# Mutations in a minibinder against a bacterial NusG-like N-terminal domain-containing protein

Target sequence: MLKVSENPPMVWPEDQSIADFVGTWWVAHTKARNEKAMAWQLVNKRVPYFLPMTWKVSRKSGRTLRSLLPLFPGYVFFCGGQAERLEALKTNRAAAIIPVVDQVRLVRELQPIETVLQLGKPVVPHDYLKVGQRCRVIAGPLMGTEGLIVRTPKETRLVLQVEMLGQAASVEIDYDMVEKIDD

Starting binder: KKKEEIRDLINSFFSSLKNRLKKLSDILSDIRKRVGEVSEEGVEKEESIVITNFIATTILQYKKFLSKLRRIQ

This is the structural model for those sequences.
Amino acid sequence: MLKVSENPPMVWPEDQSIADFVGTWWVAHTKARNEKAMAWQLVNKRVPYFLPMTWKVSRKSGRTLRSLLPLFPGYVFFCGGQAERLEALKTNRAAAIIPVVDQVRLVRELQPIETVLQLGKPVVPHDYLKVGQRCRVIAGPLMGTEGLIVRTPKETRLVLQVEMLGQAASVEIDYDMVEKIDD
Amino acid sequence: KKKEEIRDLINSFFSSLKNRLKKLSDILSDIRKRVGEVSEEGVEKEESIVITNFIATTILQYKKFLSKLRRIQ
């Protein structure tokens, strides 16, 4: 499971986007380190899912090693009807199936994360922000996305939050590609 | 050449919508089959959630479609 070719796809079916999925969204809170195994079972059970993952670089014996790891550890997002929910339970890899209170918000929050991952841009976990400058992306492949902007002397990052998890991810973005949105 | 790109984009959008409508129909049919196992109120609530999600994601797909059209022109 450590080789790139042995990782499950981040989105299944692979020829779709999460916005193509039809049904109700749920979040599986998986047992420890079971995200990839559950994703493979969802493929076999034909349950549409999203498992966002990011590269983690480590060094061992002078060599650089890269592992593809869940962006939000312990969570797999899936979509369908009651039959799909049952199949997810039958995996025995979820400690809980979490209902999604705001379905529309979840999809809106996950879609830019999916886009960034499809583009191969570095995406990293980020602290969930209670306050920050809201912005809208006005250019490039993330055009129309709303998020929070965090600037440091070295870079500007777009913070994409997932409210129901209280977690976030960030990606480097040119400040010229965003416009501030009034509070 | 631009006309061909626009036609392909339109065809892709509507092909995706057609597939999603088929899935919606299948899911709604499955929900309706459970009327005897679940209250009528429970069936209606489940249908409402699925339809609302479908509308919301269709709007997202439409916005993405419009964005792609603007890039061609």
């Amino acid at each position: 499971m450590l080789k790139v070719s042995e990782n499950p796809p981040m989105v299944w079916p692979e020829d779709q986007s999460i916005a193509d999925f039809v049904g109700t969204w749920w979040v599986a809170h998986t047992k420890a380190r079971n995200e990839k195994a559950m994703a493979w079972q969802l493929v076999n059970k034909r349950v549409p899912y999203f498992l966002p993952m990011t590269w983690k670089v480590s060094r061992k014996s002078g060599r650089t090693l890269r592992s593809l790891l869940p962006l939000f550890p312990g969570y797999v997002f899936f979509c369908g009807g009651q039959a799909e929910r049952l199949e997810a339970l039958k995996t025995n890899r979820a400690a809980a199936i979490i209902p999604v209170v705001d379905q529309v918000r979840l999809v809106r929050e996950l879609q830019p994360i999916e886009t960034v991952l499809q583009l191969g841009k570095p995406v990293v976990p980020h602290d969930y922000l209670k306050v920050g400058q809201r912005c809208r992306v006005i250019a490039g492949p993330l055009m129309g996305t709303e998020g929070l902007i965090v600037r440091t002397p070295k870079e500007t990052r777009l913070v994409l939050q997932v409210e129901m998890l209280g977690q976030a991810a960030s990606v480097e973005i040119d400040y010229d590609m965003v416009e501030k949105i009034d509070d | 050449k631009k006309k061909e790109e626009i036609r392909d984009l339109i065809n892709s959008f509507f092909s995706s919508l057609k597939n999603r409508l088929k899935k919606l129909s299948d899911i709604l049919s499955d929900i309706r089959k459970r009327v005897g196992e679940v209250s009528e109120e429970g069936v209606e609530k489940e249908e409402s959630i699925v339809i609302t999600n479908f509308i919301a994601t269709t709007i997202l797909q439409y916005k993405k479609f419009l964005s792609k059209l603007r890039r061609i022109q």

All structures and binding changes described here are computational predictions, not experimental observations.

## Helix 2 opposite target Gln82, Ala19 and Thr24

The first variant, p.Glu46Asp, shortens a helix 2 glutamate that grazes target Gln82. It leaves a weaker predicted binder with no reliable placement on the target, so the starting design remains the template, the best design so far. Aspartate may lack the necessary reach, although so light a contact hardly explains the loss.

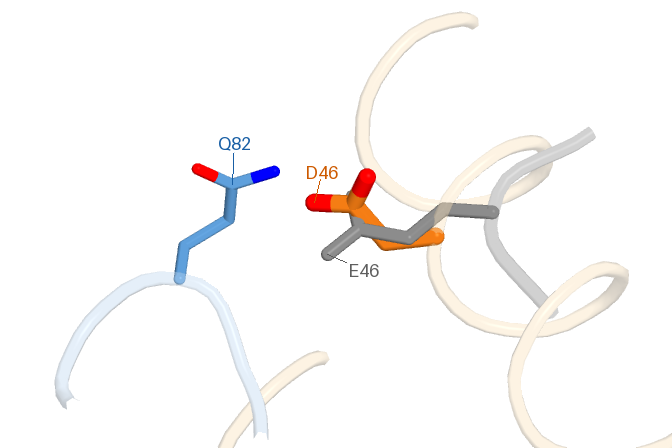
Binder mutation p.Glu46Asp is shown near target Gln82, with the old side chain gray, the new one orange and target residues blue. In every panel, a dashed line is a polar contact in that particular model; the text goes by what most predictions agree on, which may be fewer bonds.

Binder Thr57, also in helix 2, rests against target Ala19. When p.Thr57Ile is applied, binding should strengthen greatly, and this variant becomes the template. Ile57 packs against target Val107, and replacing a hydroxyl with hydrocarbon probably suits this nonpolar helical surface. Elsewhere, binder Arg20 and Lys23 gain hydrogen bonds to the backbone of target Ala19 and Asp20, respectively, and binder Ile27 meets target Gly80. Binder Arg34 no longer packs on target Gln82, and binder Gln61 loses its hydrogen bond to target Asp20.

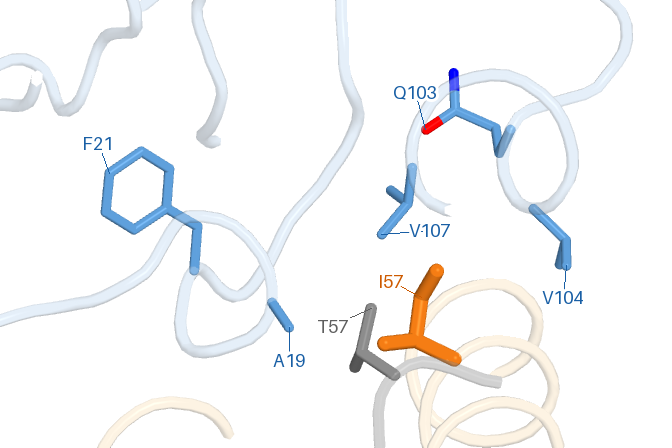
Binder mutation p.Thr57Ile is shown with target Ala19, Phe21, Gln103, Val104 and Val107.

Binder Ile49 only brushes target Thr24. If p.Ile49Glu is introduced, the predicted verdict is improvement, and the mutation joins the template. Glu49 touches Thr24 just as lightly, so the contacts do not explain the gain. A charged side chain may simply suit a position that the target leaves largely uncovered.

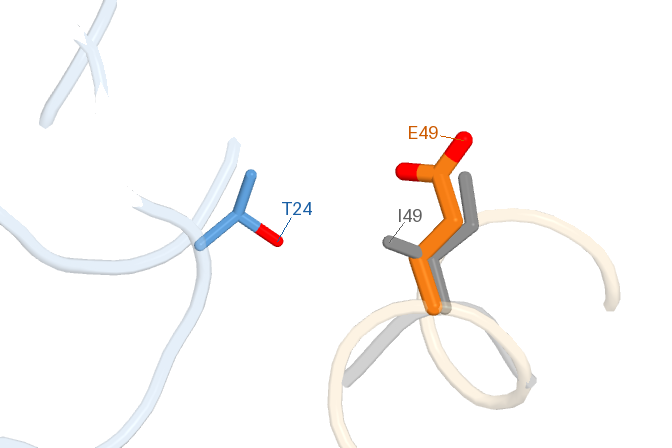
Binder mutation p.Ile49Glu is shown beside target Thr24.

## Polar side chains of both helices

The variant p.Lys23Tyr + p.Glu46Ser + p.Asn53Phe replaces polar binder residues. In the template, Lys23 of helix 1 hydrogen-bonds to target Gln16 and the Asp20 backbone and lies against Val22. Glu46 packs on target Gln82 and bonds to its backbone, while Asn53 bonds to target Thr24, Gln103 and the Gly23 backbone. The combination leaves a much weaker predicted binder and is discarded. No dependable pose emerges. Phenylalanine cannot reproduce the hydrogen bonds of asparagine, and serine has little reach, but no single mutation can be blamed.

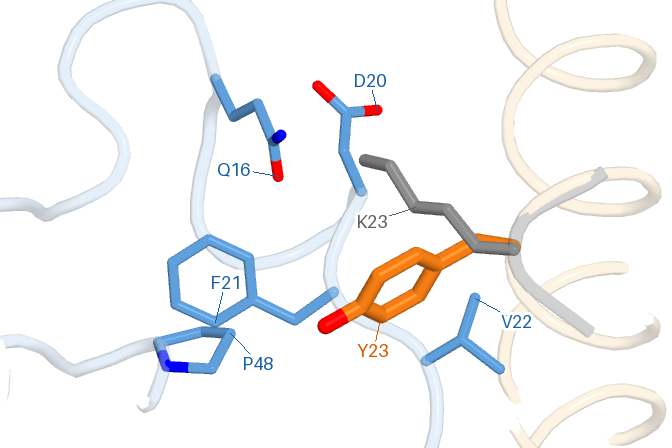
Binder mutation p.Lys23Tyr, overlaid on the template's pose, is shown with target Gln16, Asp20, Phe21, Val22 and Pro48.

Binder Arg34, in helix 1, skims target Gln82 and Ala83. When p.Arg34Met is applied, binding should weaken sharply, and arginine is kept. The model finds no convincing arrangement of the complex. Such marginal contacts do not account for this, though the positive charge may help to stabilize the binder itself.

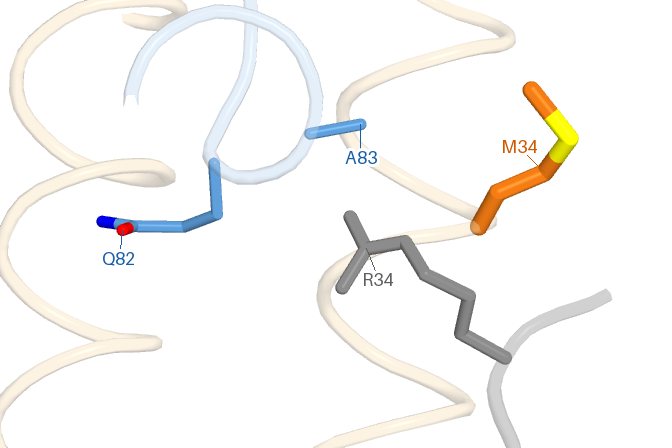
Binder mutation p.Arg34Met, overlaid on the template's pose, is shown near target Gln82 and Ala83.

Binder Gln61, in helix 2, packs against target Ala19 and hydrogen-bonds to Gln111. If p.Gln61Arg is introduced, the computed verdict is severe impairment, and the template stands. The binder's position becomes uncertain. Arginine probably fits the glutamine's space poorly, and it would bring positive charge toward a target helix that already carries Arg108.

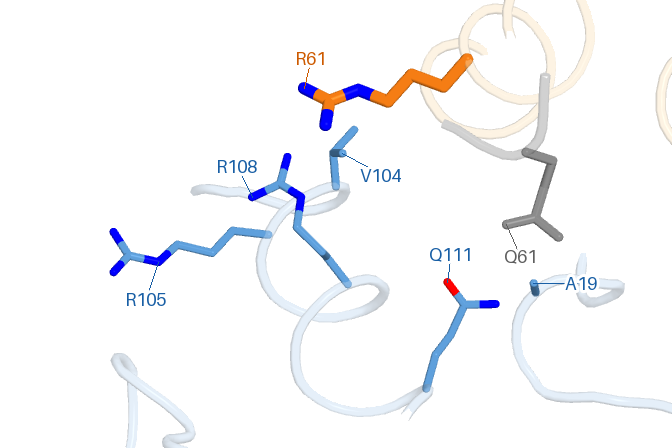
Binder mutation p.Gln61Arg, overlaid on the template's pose, is shown with target Ala19, Val104, Arg105, Arg108 and Gln111.

## Packing around target Val22, Val104 and Val107

In p.Ile27Val + p.Ala56Leu + p.Ile57Ala, nonpolar binder residues change size. Ile27 originally packs on target Gly80, Ala56 grazes target Val104, and Ile57 covers Val104 and Val107. The result is a far weaker predicted binder, which is not retained. Val27 rests on target Val22 and Leu56 packs on Val104, but Ala57 scarcely reaches Val104. Hydrogen bonds from binder Arg20 to the target Ala19 backbone and from binder Gln61 to target Gln111 disappear. Lost bulk at position 57 is a plausible cause, although this variant does not isolate it.

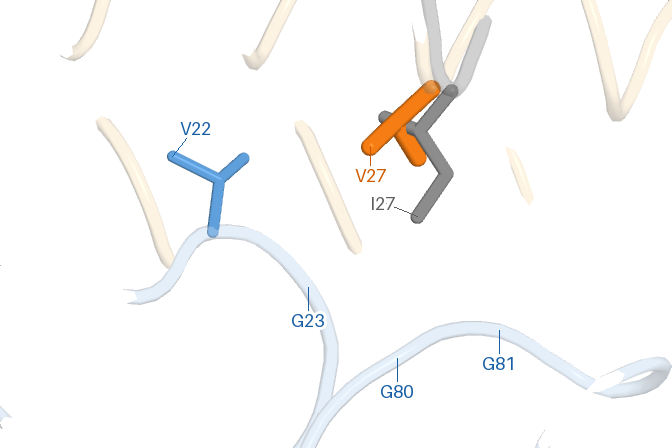
Binder mutation p.Ile27Val is shown with target Val22, Gly23, Gly80 and Gly81.

Binder Phe54, in helix 2, lies against Val22 in a target loop. When p.Phe54Met is applied, binding should weaken greatly, so phenylalanine stays. The variant has no well-defined pose. Methionine is also nonpolar, which suggests that the broad, rigid ring matters, either for covering Val22 or for bracing the binder's helices.

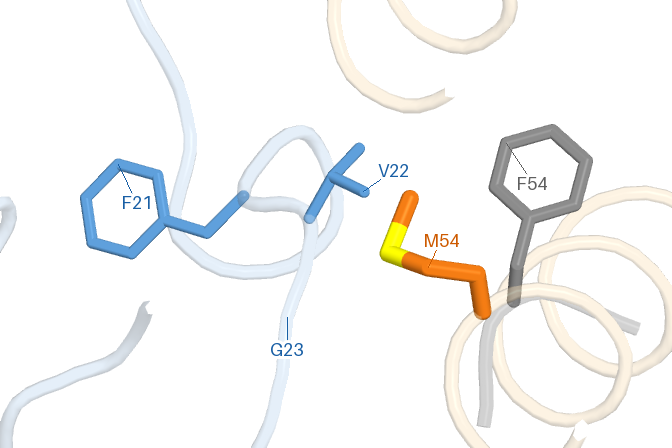
Binder mutation p.Phe54Met, overlaid on the template's pose, is shown with target Phe21, Val22 and Gly23.

Binder Leu24 and Phe54 both pack on target Val22, and binder Ile27 on target Gly80. If p.Leu24Ala + p.Ile27Asn + p.Phe54Asp is introduced, the predicted verdict is major impairment, and the variant is dropped. The complex cannot be modelled with confidence. Together the mutations probably dismantle the nonpolar cover over Val22 and put a charge where water is scarce, but their separate effects are unknown.

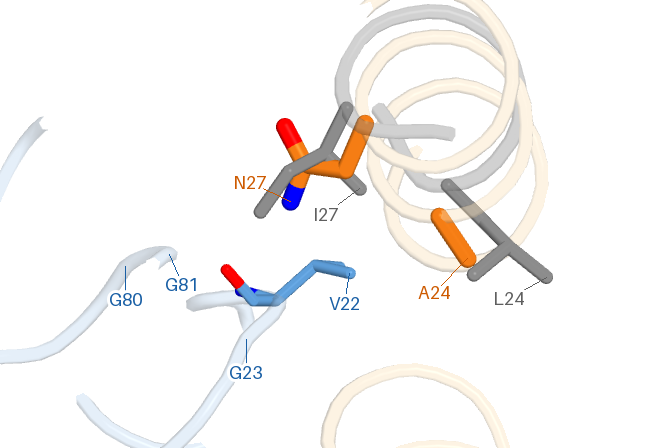
Binder mutations p.Ile27Asn and p.Leu24Ala, overlaid on the template's pose, are shown with target Val22, Gly23, Gly80 and Gly81.

The variant p.Ser16Thr + p.Leu24Ala + p.Leu60Phe spans both binder helices. Ser16 hydrogen-bonds to target Asp20, Leu24 contacts target Val22, and Leu60 sits against target Val104, Val107 and Arg108. These mutations leave a much weaker predicted binder and are set aside. No reliable pose is found. Alanine could leave a gap at Val22, and phenylalanine could crowd the target helix, but neither effect is tested alone.

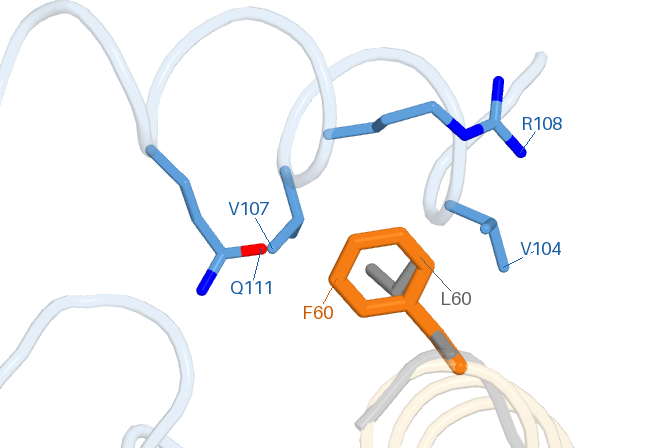
Binder mutation p.Leu60Phe, overlaid on the template's pose, is shown with target Val104, Val107, Arg108 and Gln111.

The reversion p.Ile57Thr replaces the binder isoleucine that packs on target Val104 and Val107. When it is applied, binding should weaken substantially, and Ile57 is kept. Threonine only skims these valines, and binder Gln61 loses its hydrogen bond to target Gln111. With the earlier forward mutation, this supports the inference that position 57 needs enough nonpolar bulk to reach the target helix.

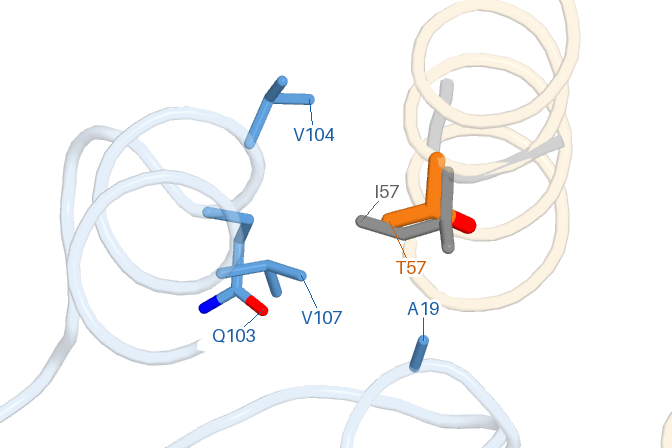
Binder mutation p.Ile57Thr is shown with target Ala19, Gln103, Val104 and Val107.

## Polar contacts near target Thr24, Gln111 and Gln82

Binder Glu49 makes glancing contact with target Thr24. If p.Glu49Asp is introduced, the computed verdict is essentially no change, and the template retains glutamate. Asp49 touches Thr24 just as faintly. Since either acid serves, polarity or charge appears to matter more here than length.

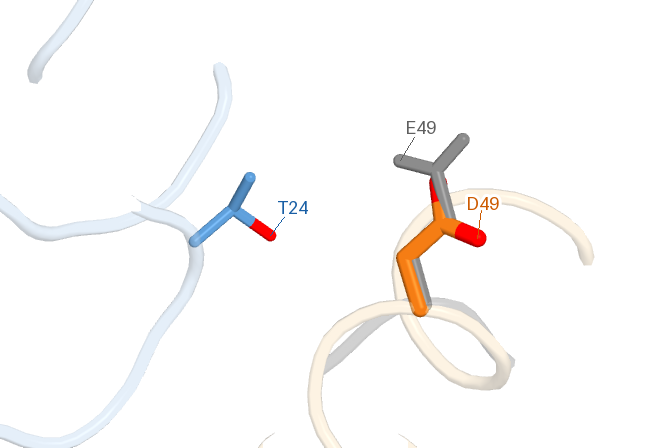
Binder mutation p.Glu49Asp is shown beside target Thr24.

The mutation p.Gln61Ala truncates the binder glutamine that bridges target Ala19 and Gln111. It leaves a far weaker predicted binder and is not adopted. Ala61 has no persistent target contact, and binder Ile57 stops packing on target Val104. As both alanine and arginine fare badly, a neutral side chain of intermediate length may be needed to seat this part of helix 2.

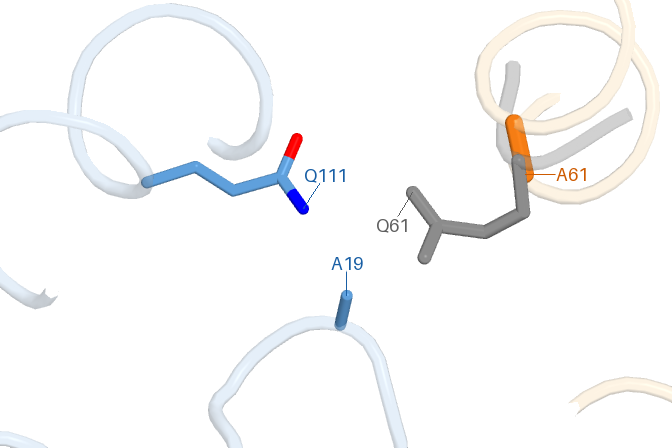
Binder mutation p.Gln61Ala is shown with target Ala19 and Gln111.

Binder Lys64, one helical turn further on, also hydrogen-bonds to target Gln111. When p.Lys64Tyr is applied, predicted binding persists about unchanged, and the template stays as it is. Tyr64 gives up the bond and merely brushes target Gly144. The bond therefore seems dispensable, or the ring makes up for it in a way the contacts do not reveal.

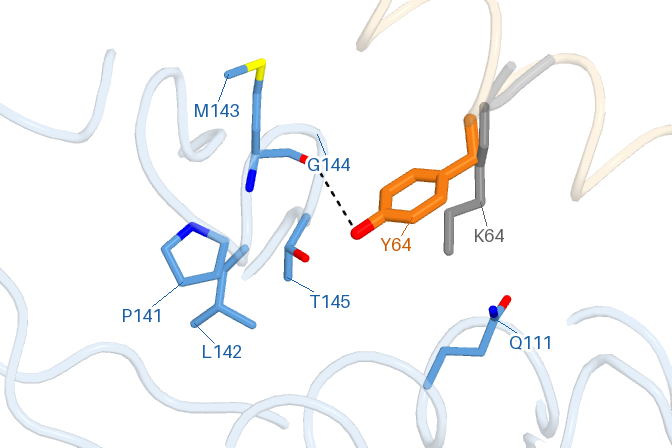
Binder mutation p.Lys64Tyr is shown with target Gln111, Pro141, Leu142, Met143, Gly144 and Thr145.

Binder Glu46 packs on target Gln82 and hydrogen-bonds to its backbone. If p.Glu46Tyr is introduced, the predicted verdict is severe impairment, so glutamate remains. The model cannot place this variant reliably. Given the aspartate result, the site probably needs both the carboxylate and the reach of glutamate.

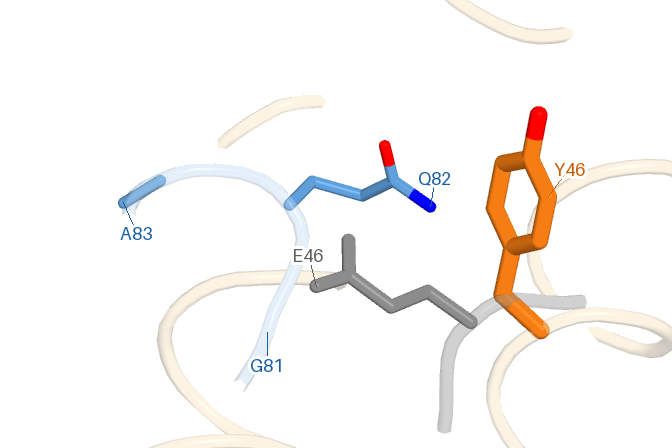
Binder mutation p.Glu46Tyr is shown with target Gly81, Gln82 and Ala83.

In p.Arg34Ser + p.Glu49Gly + p.Asn53Arg, binder Arg34 and Glu49 start with only light contacts, the former to target Gln82 and Ala83 and the latter to Thr24. Binder Asn53 hydrogen-bonds to target Thr24, Gln103 and the Gly23 backbone. The combination leaves a much weaker predicted binder and is discarded. Its pose is unresolved. Arginine may be too long for the asparagine's site and glycine may loosen helix 2, but losing Arg34 could also suffice, as the methionine variant suggests.

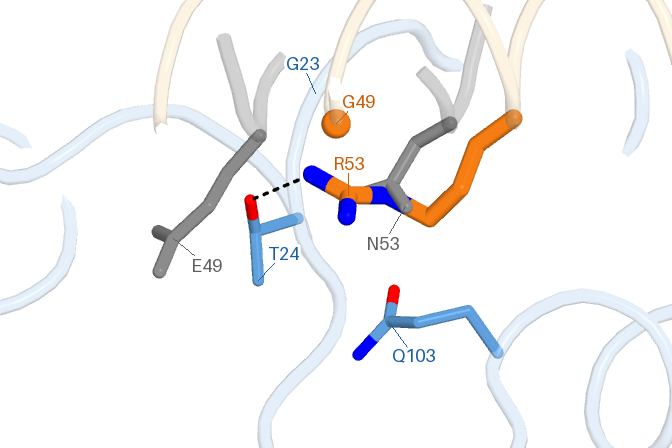
Binder mutations p.Asn53Arg and p.Glu49Gly are shown with target Gly23, Thr24 and Gln103.

## Contacts near target Asp20, Gln111 and Ile138

The variant p.Asn19Arg + p.Lys64Gln + p.Arg71Tyr alters widely separated binder sites. Asn19, in helix 1, has no lasting target contact, Lys64 bonds to target Gln111, and Arg71 lies on target Ile138 and Met143. When these mutations are applied, binding should strengthen, and the variant becomes the template. Arg19 forms a salt bridge with target Asp20, and Gln64 keeps the bond to Gln111, although binder Gln61 loses its own. Tyr71 packs on target Arg136 as well as Ile138 and Met143. The charge pair and the broader aromatic contact may both help, but credit cannot be assigned to any one mutation.

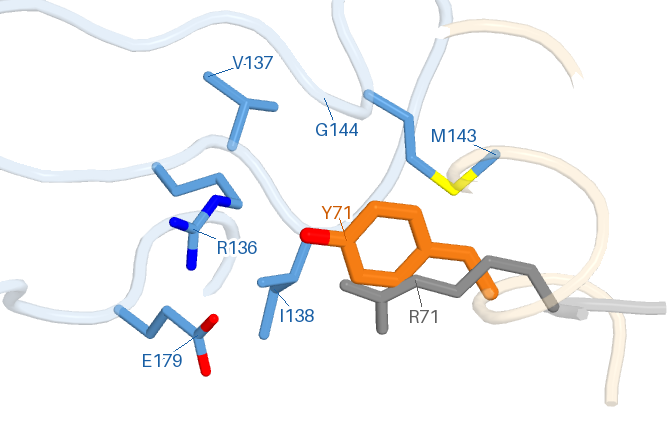
Binder mutation p.Arg71Tyr is shown with target Arg136, Val137, Ile138, Met143, Gly144 and Glu179.

## The interface as a whole

The best design carries p.Asn19Arg + p.Ile49Glu + p.Thr57Ile + p.Lys64Gln + p.Arg71Tyr. It is predicted to bind far better than the starting design, and its interface is modelled with confidence.

Final binder: KKKEEIRDLINSFFSSLKRRLKKLSDILSDIRKRVGEVSEEGVEKEESEVITNFIAITILQYKQFLSKLRYIQ

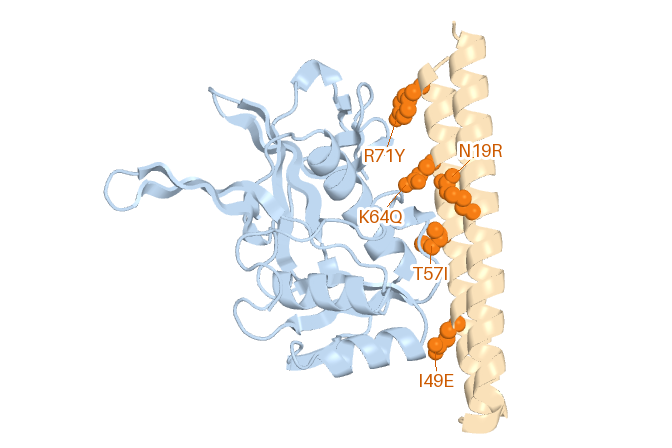
The final complex shows the target in pale blue and the binder in pale orange, with side chains that differ from the start as orange spheres.

The predictions favor nonpolar cover over two target patches. Val104 and Val107 are met by binder Ile57 and Leu60, with isoleucine strongly preferred to threonine at 57. Val22 is covered by binder Leu24, Ile27 and Phe54, where even methionine is a poor substitute for the ring.

Around these patches, the predictions favor polar side chains of particular lengths: binder Glu46 at the target Gln82 backbone, and Asn53 at target Gly23, Thr24 and Gln103, though Asn53 is only ever changed alongside other residues. Binder Arg34 and Gln61 are worth keeping despite having no firm target contact in the final model. Binder position 49 accepts either acid, and position 64 tolerates varied side chains. An arginine at binder position 19 facing target Asp20 and a tyrosine at 71 over target Arg136, Ile138 and Met143 are supported only as a group with Gln64.

The changes to avoid, by these predictions, are smaller or polar side chains over the target's valines, arginine or alanine at binder position 61, methionine at 34, and aspartate or tyrosine in place of Glu46.